Target, a DUF465 domain-containing protein from Alphaproteobacteria: MTDERTQCLAHSRHYCADRLVEVKDEIARFQDESHALKAKLETAADEAALSLIRRRRRFLGRRLEELKAERAALATELEASTLQLSTPAKLPEATGVRQ
Starting binder, a 94-residue minibinder: DDDDDDDEIFRISAKAFSDLVLAVKGGLSRKIIKLYFIRFKWLVLDKLEDLKKFRRFMRKFRKIAKQKNLSKKQKKLLRKFFKELERDYKEYHD

Predicted starting complex, target first:
């Protein structure tokens, strides 16, 4: 029971670290896409193309807002887990040996 | 071709859903559980623009959740997540 919760918490710590890397990459990619679409707005010739571009940019804006919030939340949880590492947890078996 | 892509999309989103369920069963904080849900949500919303495919995936996920022996509180939390996902799907496709 207690060991299972501890292992689940440790797994979630690695999940947050991996996810934070992914989120940072997704933010950069979506920012680039949004900037490219802005340039296309300046050259689009018809209303159908303009409507699709505007809709995609609105989606990206909302998506970016949520990703930035997720990035902040992940960073907070990782910082909290760093504090937990300074408490009585099991000593790592790889105390300077595995490296 | 499209059927093979649907299977891969389901496999990826089902992995994220399984991670969410494990976080719920593990009694992790609501903040952490929400982070698992957000990942799962966007794997679905980014990939599934077809309403019929979305509804089929939702039925599969609900069936999987019923098989997980969740407590009443845990089931209520997942139901709230499913409702949020359906609401966001409609908003995204408006």
């Amino acid at each position: 029971m207690t060991d299972e919760r501890t292992q689940c918490l440790a797994h979630s710590r690695h999940y947050c670290a991996d996810r934070l890397v992914e989120v940072k990459d997704e933010i950069a990619r979506f920012q680039d896409e949004s900037h490219a679409l802005k340039a296309k707005l300046e050259t689009a010739a018809d209303e159908a193309a303009l409507s699709l571009i505007r809709r995609r940019r609105r989606f990206l804006g909302r998506r970016l807002e949520e990703l930035k919030a997720e990035r902040a939340a992940l960073a907070t949880e990782l910082e909290a887990s760093t504090l937990q590492l300074s408490t009585p947890a099991k000593l790592p078996e790889a105390t300077g040996v595995r490296q | 071709d499209d059927d093979d892509d649907d299977d891969e999309i389901f496999r990826i989103s089902a992995k994220a859903f399984s991670d969410l369920v494990l976080a719920v069963k593990g009694g992790l904080s609501r903040k952490i559980i929400k982070l698992y849900f957000i990942r799962f949500k966007w794997l679905v919303l980014d990939k599934l623009e077809d309403l019929k495919k979305f509804r089929r995936f939702m039925r599969k996920f609900r069936k999987i959740a019923k098989q997980k022996n969740l407590s009443k509180k845990q089931k209520k939390l997942l139901r709230k997540f499913f409702k949020e996902l359906e609401r966001d799907y409609k908003e995204y496709h408006d």

The binding site is a helical surface on the target. It mixes hydrophobic and aromatic residues (L9, Y15, F30, F59, L67, L74) with many charged ones: the acids E4, E22, E26, E66, E70 and E77, and the arginines R5, R19, R56, R62 and R63. The binder meets it with the end of its helix 1, the loop after it, helix 2 and helix 4. Structures and outcomes alike come from computer prediction, and none has been checked by experiment. Each design below changes the best design so far, and each outcome is judged against that same design.

The first mutation is L35->F. L35 sits on the binder's helix 2 and packs against the target's E70, A73 and L74. With L35->F, the binder is expected to bind far less tightly. The model finds no trustworthy placement for F35. A likely reason is size: the larger, flat ring may not fit where leucine did. The starting binder remains the best design so far.

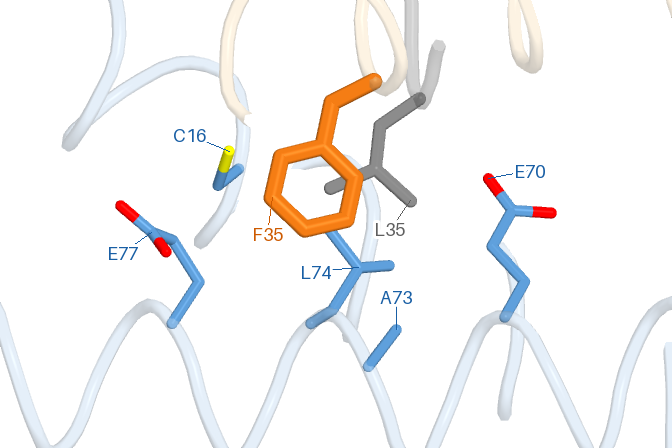
L35->F, with the old side chain in gray, the new one in orange and the target's C16, E70, A73, L74 and E77 in blue. The close-ups each come from a single predicted structure, whose polar contacts are dashed; a bond that most other predictions lack is treated as absent in the text.

The next design combines R39->Y, K41->Y and E91->D. In the binder, R39 packs on the target's R19, despite their like charges, and forms a salt bridge with E22. K41 pairs with E66, and E91, on helix 4, pairs with R62. Assessed together, these mutations leave the binder far behind the best design so far in the predictions. None of the three new residues is placed with confidence. Tyrosine has no positive charge to offer E22 or E66, which may matter, but the three effects cannot be separated.

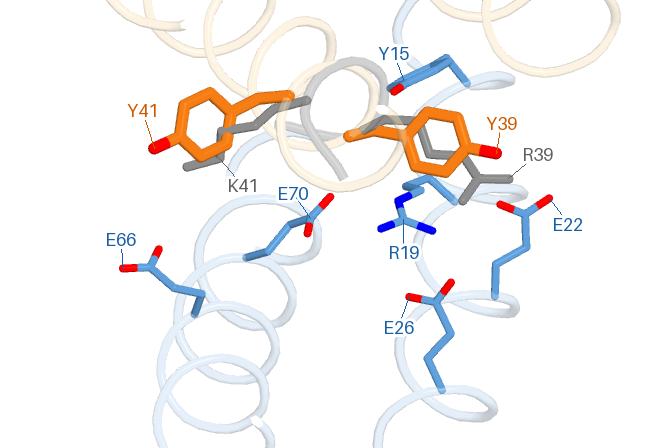
R39->Y and K41->Y, near the target's Y15, R19, E22, E26, E66 and E70.

I32->L is a subtle swap on helix 2, where I32 packs on the target's E77. Compared with the best design so far, it is predicted to enhance affinity for the target. L32 still packs on E77 and now also reaches S12. Leucine is the same size but branches differently, which probably lets it touch both. L32 is carried forward.

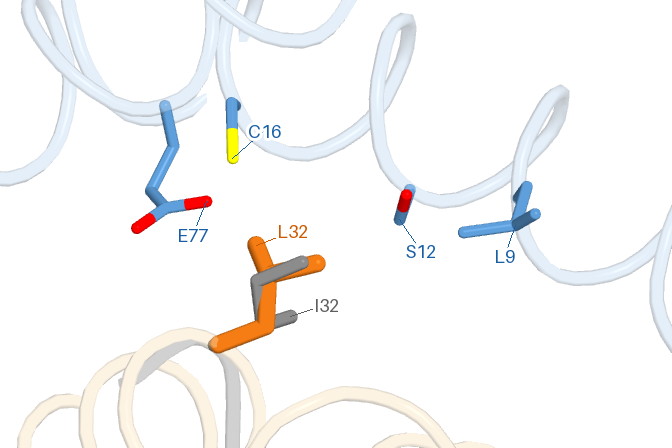
I32->L, near the target's L9, S12, C16 and E77.

Now come L22->I, Y36->L and R39->W. L22, on helix 1, only grazes the target's C8. Y36 packs on Y15, while R39 lies against Y15 and R19 and keeps its salt bridge with E22. With these three mutations, the binder is expected to bind far less tightly. The model is unsure where any of the new side chains go. Tryptophan cannot replace the charge that pairs with E22, a plausible part of the loss, though the blame is shared. The design with L32 stays the best.

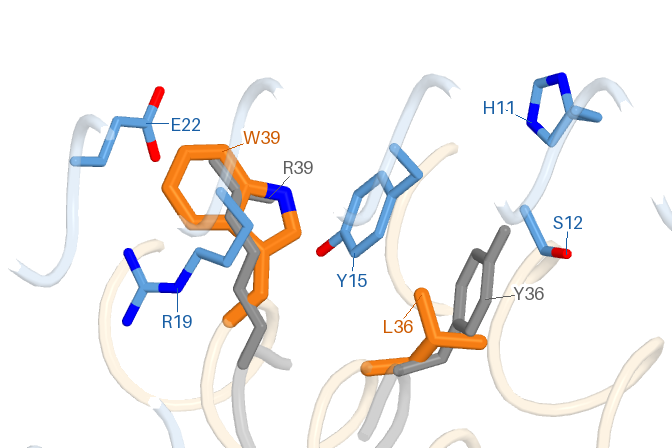
R39->W and Y36->L, near the target's H11, S12, Y15, R19 and E22.

Another design takes K31->E, L32->E and W42->Y. K31 lies at the edge of contact with the target's E77, and L32 packs on S12 and E77. W42 packs on F59 and R63 and hydrogen-bonds to E66. Assessed as a set, the mutations make the binder fall far short of the best design so far, by prediction. No new residue settles into a reliable position. Two added acids near the target's E77 probably repel it, but the smaller ring at 42 could also contribute. L32 and W42 are kept.

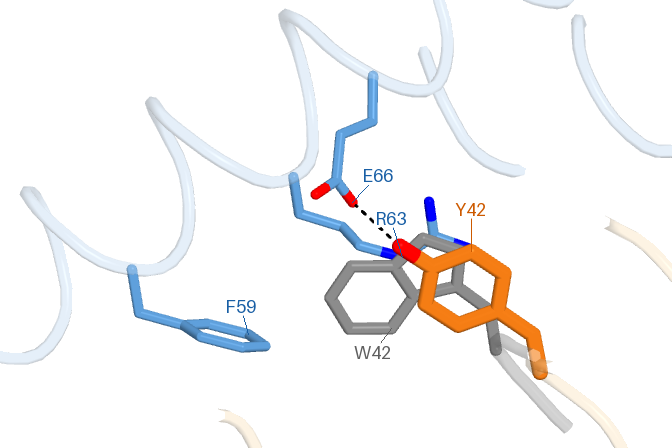
W42->Y, near the target's F59, R63 and E66.

K41->Y is tried alone. In the current best design, K41 has no lasting contact with the target. The mutation, compared with that design, is predicted to preserve affinity for the target, with no clear change either way. Y41 makes no lasting contact either. Elsewhere, G27's backbone hydrogen bond to R5 disappears, as do W42's packing on F59 and its hydrogen bond to E66. The contacts don't explain why these losses cost so little. K41 is kept.

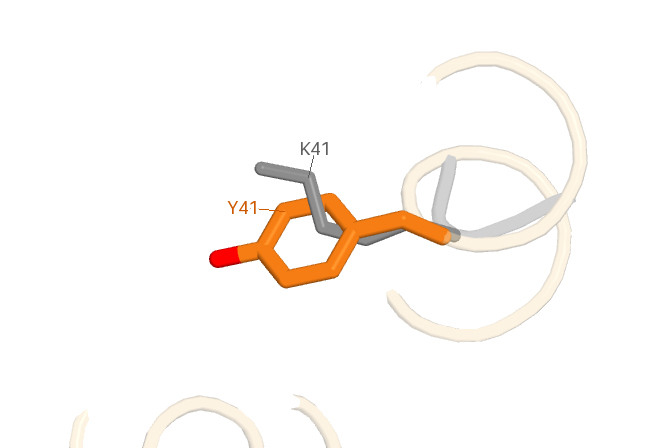
K41->Y, with no target residue close enough to be drawn.

The following design joins D19->Y, L32->H and R39->N. D19, on helix 1, comes only marginally near the target's Y15. L32 packs on S12 and E77, and R39 packs on Y15 and R19 while bridging to E22. With this trio, the binder is expected to bind far less tightly. All three replacements lack a dependable pose. Asparagine is uncharged, so it cannot form the salt bridge with E22; that may explain some of the drop. The best design so far is unchanged.

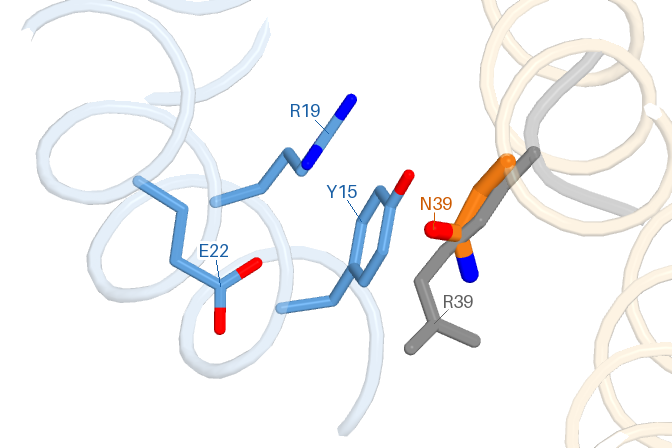
R39->N, near the target's Y15, R19 and E22.

Next are A23->F, L28->H and S29->A. A23 and S29 have only faint contact with the target, at C8 and E77 respectively. L28, in the loop, packs on C8 and L9. Assessed in combination, the changes put the binder far below the best design so far in the predictions. F23 finds H11, but H28 keeps only C8, A29 is as peripheral as S29 was, and G27's backbone loses its hydrogen bond to R5. The whole pose shifts. The more polar histidine is probably a poorer partner for L9, though the large ring at 23 may also disturb the fit.

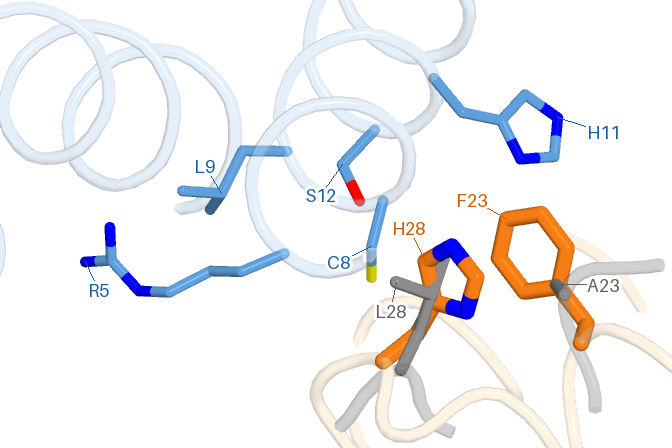
L28->H and A23->F, near the target's R5, C8, L9, H11 and S12.

G26->Y, K41->Y and W42->S are made together. G26, at the end of helix 1, has slight contact with the target's R5 and C8. K41 has no lasting contact, and W42 packs on F59 and R63 and hydrogen-bonds to E66. Compared with the best design so far, the set is predicted to enhance affinity for the target. Y26 packs on E4, R5 and C8, and its backbone hydrogen-bonds to R5. Y41 lightly meets R63 and E66, while S42 hydrogen-bonds to R19 and R63. L45 now packs on R63, and D46 on F30 and R63. The new side chain at 26 probably helps by covering more surface, but the credit belongs to the set. All three mutations are carried forward.

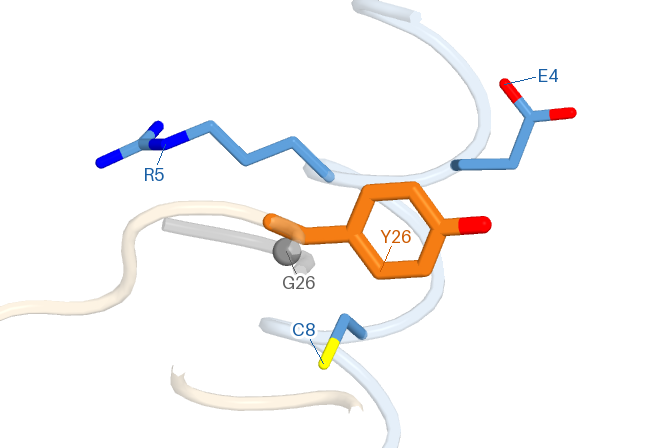
G26->Y, near the target's E4, R5 and C8.

The design after that carries L32->N, Y41->P and Y92->R. L32 packs on the target's S12 and E77, and Y41 has light contact with R63 and E66. Y92, on helix 4, packs on F59, R62, R63 and E66 and hydrogen-bonds to E66. With these mutations, the binder is expected to bind far less tightly. None of the replacements has a credible placement. Proline tends to break helices, and position 41 lies within one, so it is a reasonable suspect among three. Y26, Y41 and S42 remain in the best design.

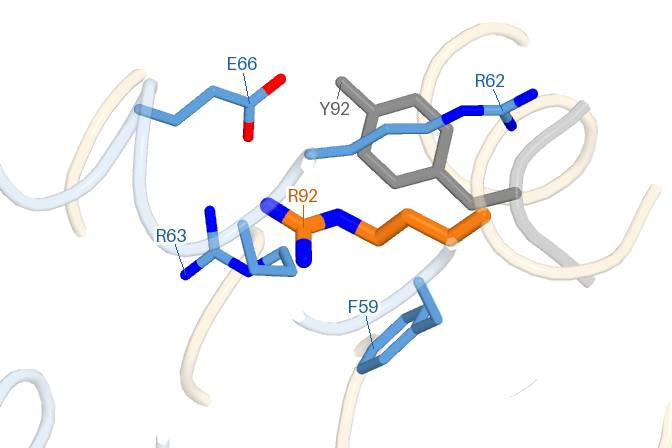
Y92->R, laid onto the earlier design's pose, near the target's F59, R62, R63 and E66.

L35->W, Y36->F and R39->N are tested together on helix 2. L35 packs on the target's L74 and E77. Y36 packs on S12 and Y15 and hydrogen-bonds to H11, and R39 keeps its packing on Y15 and R19 and its bridge to E22. Assessed jointly, they send the binder far below the best design so far, by prediction. The model cannot place the new residues with confidence. Tryptophan is much bulkier than leucine and may crowd the site, but the other two changes confound that reading.

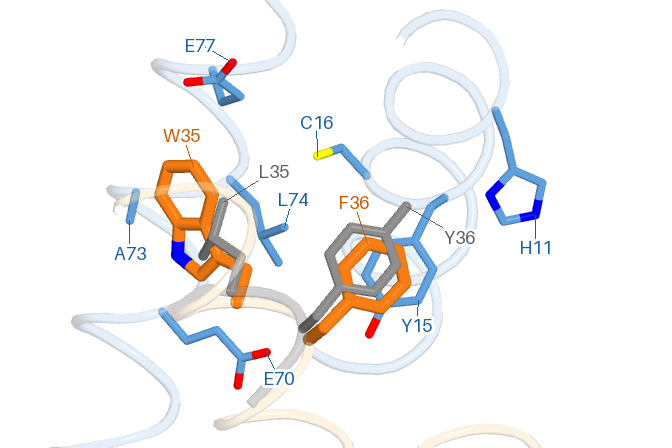
L35->W and Y36->F, laid onto the earlier design's pose, near the target's H11, Y15, C16, E70, A73, L74 and E77.

I12->K, L45->I and Y92->F span helices 1, 2 and 4. I12 has no steady target contact, L45 packs on the target's R63, and Y92 packs on F59, R62, R63 and E66 with a hydrogen bond to E66. Compared with the best design so far, this set is predicted to preserve affinity for the target, to within a small margin. K12 still touches nothing lastingly, and I45 turns to F59. F92 keeps F59, R62 and R63 but loses E66. The retained aromatic ring may be what keeps position 92 working. The earlier residues stay.

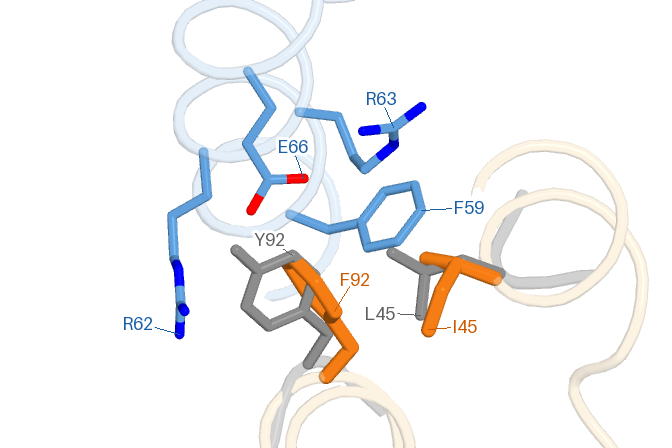
Y92->F and L45->I, near the target's F59, R62, R63 and E66.

H93->W is a single change on helix 4, where H93 packs on the target's F59. With this mutation, the binder is expected to bind less tightly. W93 has only glancing contact with R56. L45 loses its packing on R63, and Y92 loses both its packing on R63 and its hydrogen bond to E66. The larger side chain probably disturbs its neighbors. H93 is kept.

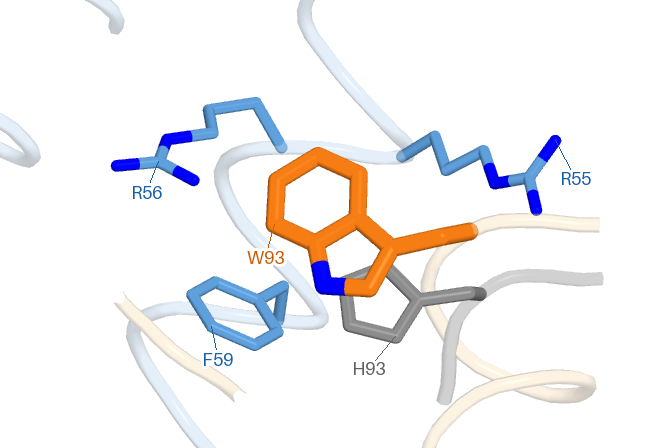
H93->W, near the target's R55, R56 and F59.

Y36->F, I38->A and Y41->L all fall on helix 2. Y36 packs on the target's S12 and Y15 and hydrogen-bonds to H11. I38 packs on E70, and Y41 lightly touches R63 and E66. Assessed as a group, they leave the binder far weaker than the best design so far in the predictions. F36 packs on H11, S12 and Y15, and A38 still meets E70, but L41 has no lasting contact. D19 gains a hydrogen bond to H11, while G27's backbone bond to R5 and D46's packing on F30 and R63 vanish. Alanine's smaller size may weaken the packing, though no single culprit can be named.

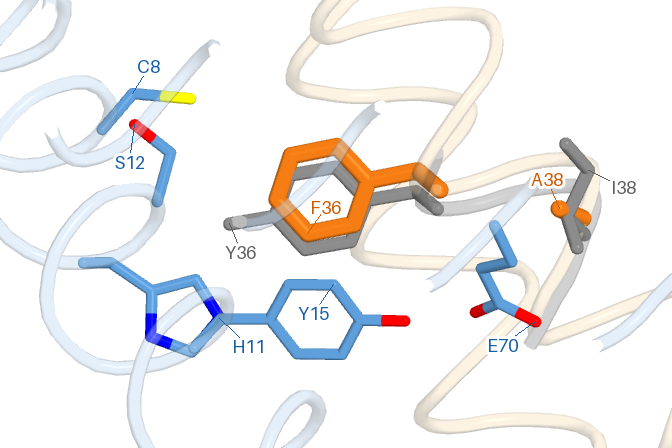
Y36->F and I38->A, near the target's C8, H11, S12, Y15 and E70.

I38->L, R39->K and E91->S come next. I38 packs on the target's E70. R39 packs on Y15 and R19, its like charge close to R19, and bridges to E22. E91 just brushes R62. Compared with the best design so far, the trio is predicted to enhance affinity for the target. L38 still packs on E70. K39 keeps the packing and the salt bridge, and S91 gains a hydrogen bond to R62. One drawback is that D46 now lies close to E26, a like charge. Lysine probably works because it preserves the positive charge, but the gain belongs to the trio. L38, K39 and S91 are carried forward.

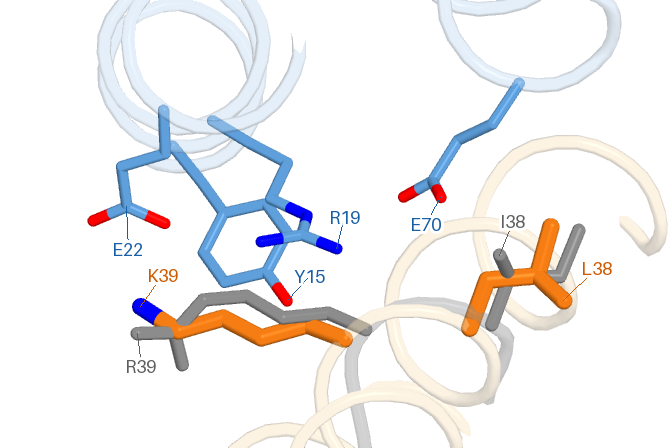
R39->K and I38->L, near the target's Y15, R19, E22 and E70.

Y26->F, Y41->F and R55->K are then combined. Y26 packs on the target's E4, R5 and C8, with a backbone hydrogen bond to R5. Y41 hydrogen-bonds to E66, and R55, on helix 3, has no steady contact. With these mutations, the binder is expected to bind far less tightly. F26 keeps every contact of Y26, and K55 remains uninvolved. F41 loses the bond to E66 and merely skims R63 and E66. D46 also lets go of F30 and R63, and H93 of F59. Phenylalanine's lack of a hydroxyl explains the lost bond at 41, but probably not the full drop.

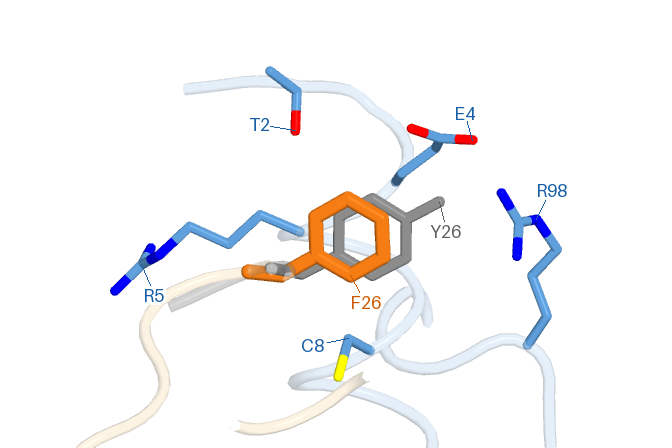
Y26->F, near the target's T2, E4, R5, C8 and R98.

L28->F changes the loop alone. L28 packs on the target's C8 and L9. Assessed by prediction, the binder underperforms the best design so far. F28 holds C8 but loses L9, and Y26 no longer packs on R5. The bulkier ring probably fits this spot less well. L28 stays.

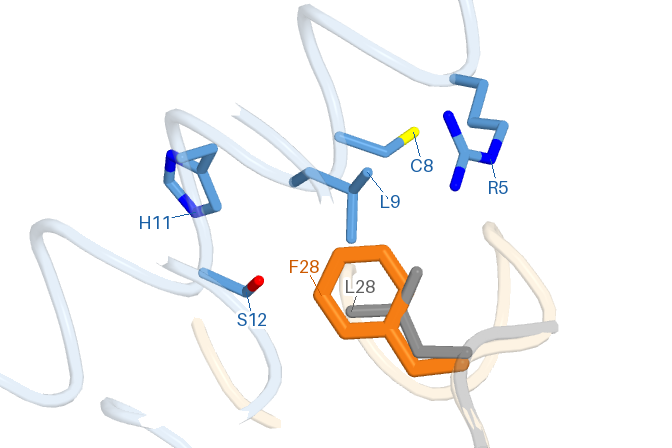
L28->F, near the target's R5, C8, L9, H11 and S12.

K15->Q removes a positive charge from helix 1, at a residue with no steady target contact. Compared with the best design so far, it is predicted to preserve affinity for the target. Q15 makes no steady contact either, so a small effect is unsurprising. K15 is retained.

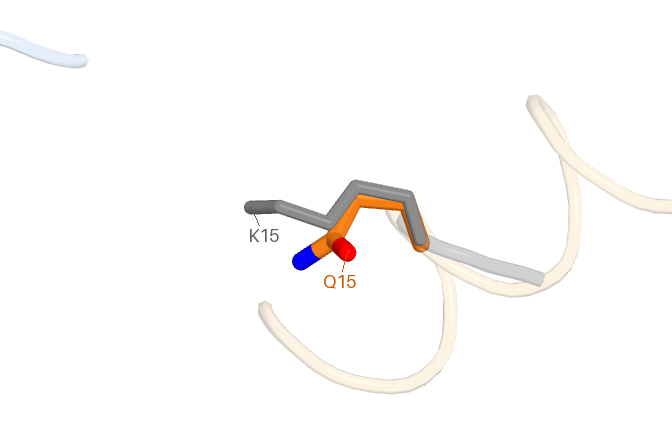
K15->Q, with no target residue close enough to be drawn.

G27->Q, L35->N and Y36->E are made together. G27's backbone hydrogen-bonds to the target's R5, L35 packs on A73, L74 and E77, and Y36 packs on S12 and Y15. With this set, the binder is expected to bind far less tightly. No replacement has a reliable pose. Polar asparagine is probably a poor stand-in for leucine beside L74, but the three changes arrive together. The best design so far stands.

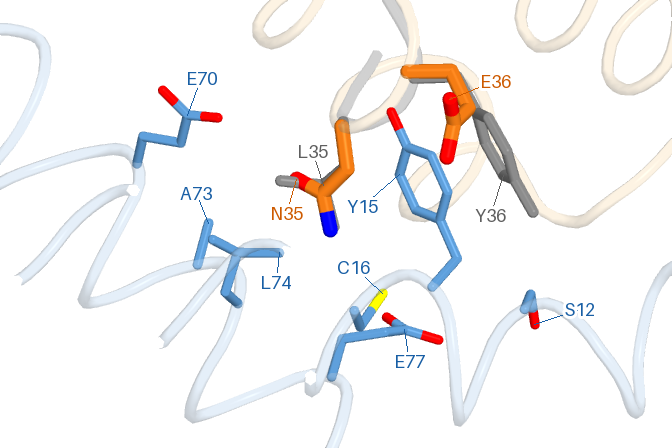
L35->N and Y36->E, laid onto the earlier design's pose, near the target's S12, Y15, C16, E70, A73, L74 and E77.

The best design overall therefore carries Y26, L32, L38, K39, Y41, S42 and S91, and is predicted to bind far more tightly than the starting binder: DDDDDDDEIFRISAKAFSDLVLAVKYGLSRKLIKLYFLKFYSLVLDKLEDLKKFRRFMRKFRKIAKQKNLSKKQKKLLRKFFKELERDYKSYHD

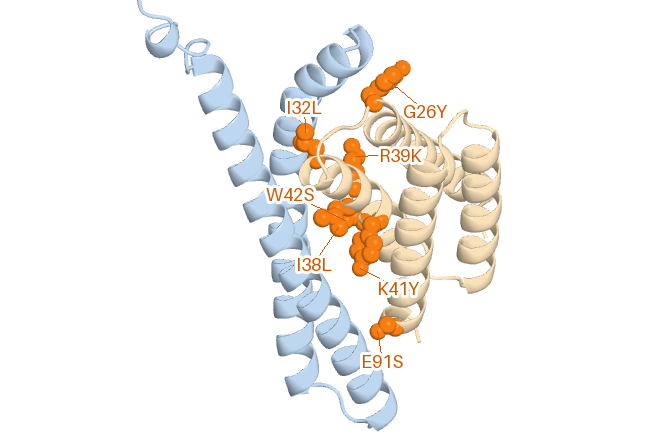
The whole complex, with the target in pale blue, the binder in pale orange and the side chains that differ from the start as orange spheres.

For this target, the predictions favor a binder whose helix 2 carries most of the interface. Leucine suits position 35, beside A73, L74 and E77: phenylalanine alone is predicted to do great harm, and designs with tryptophan or asparagine also do badly. Leucine at 32 is favored over isoleucine, while designs with acidic or polar residues there fare poorly. Position 39 wants a positive charge for E22; lysine appears in an improved design, and every design with an uncharged residue there falls far behind. Tyrosine at 36 is worth keeping, although its replacements were never tested alone.

Around this core, leucine at 28 is preferred to phenylalanine, and histidine at 93 to tryptophan. An aromatic ring at 92 looks useful against F59 and the nearby arginines. Tyrosine at 26 and 41, serine at 42 and 91, and leucine at 38 all belong to improved designs, but their separate contributions are unknown. What to avoid is extra bulk at 28, 35 and 93, and, more tentatively, acids near E77 and the loss of positive charge opposite E22.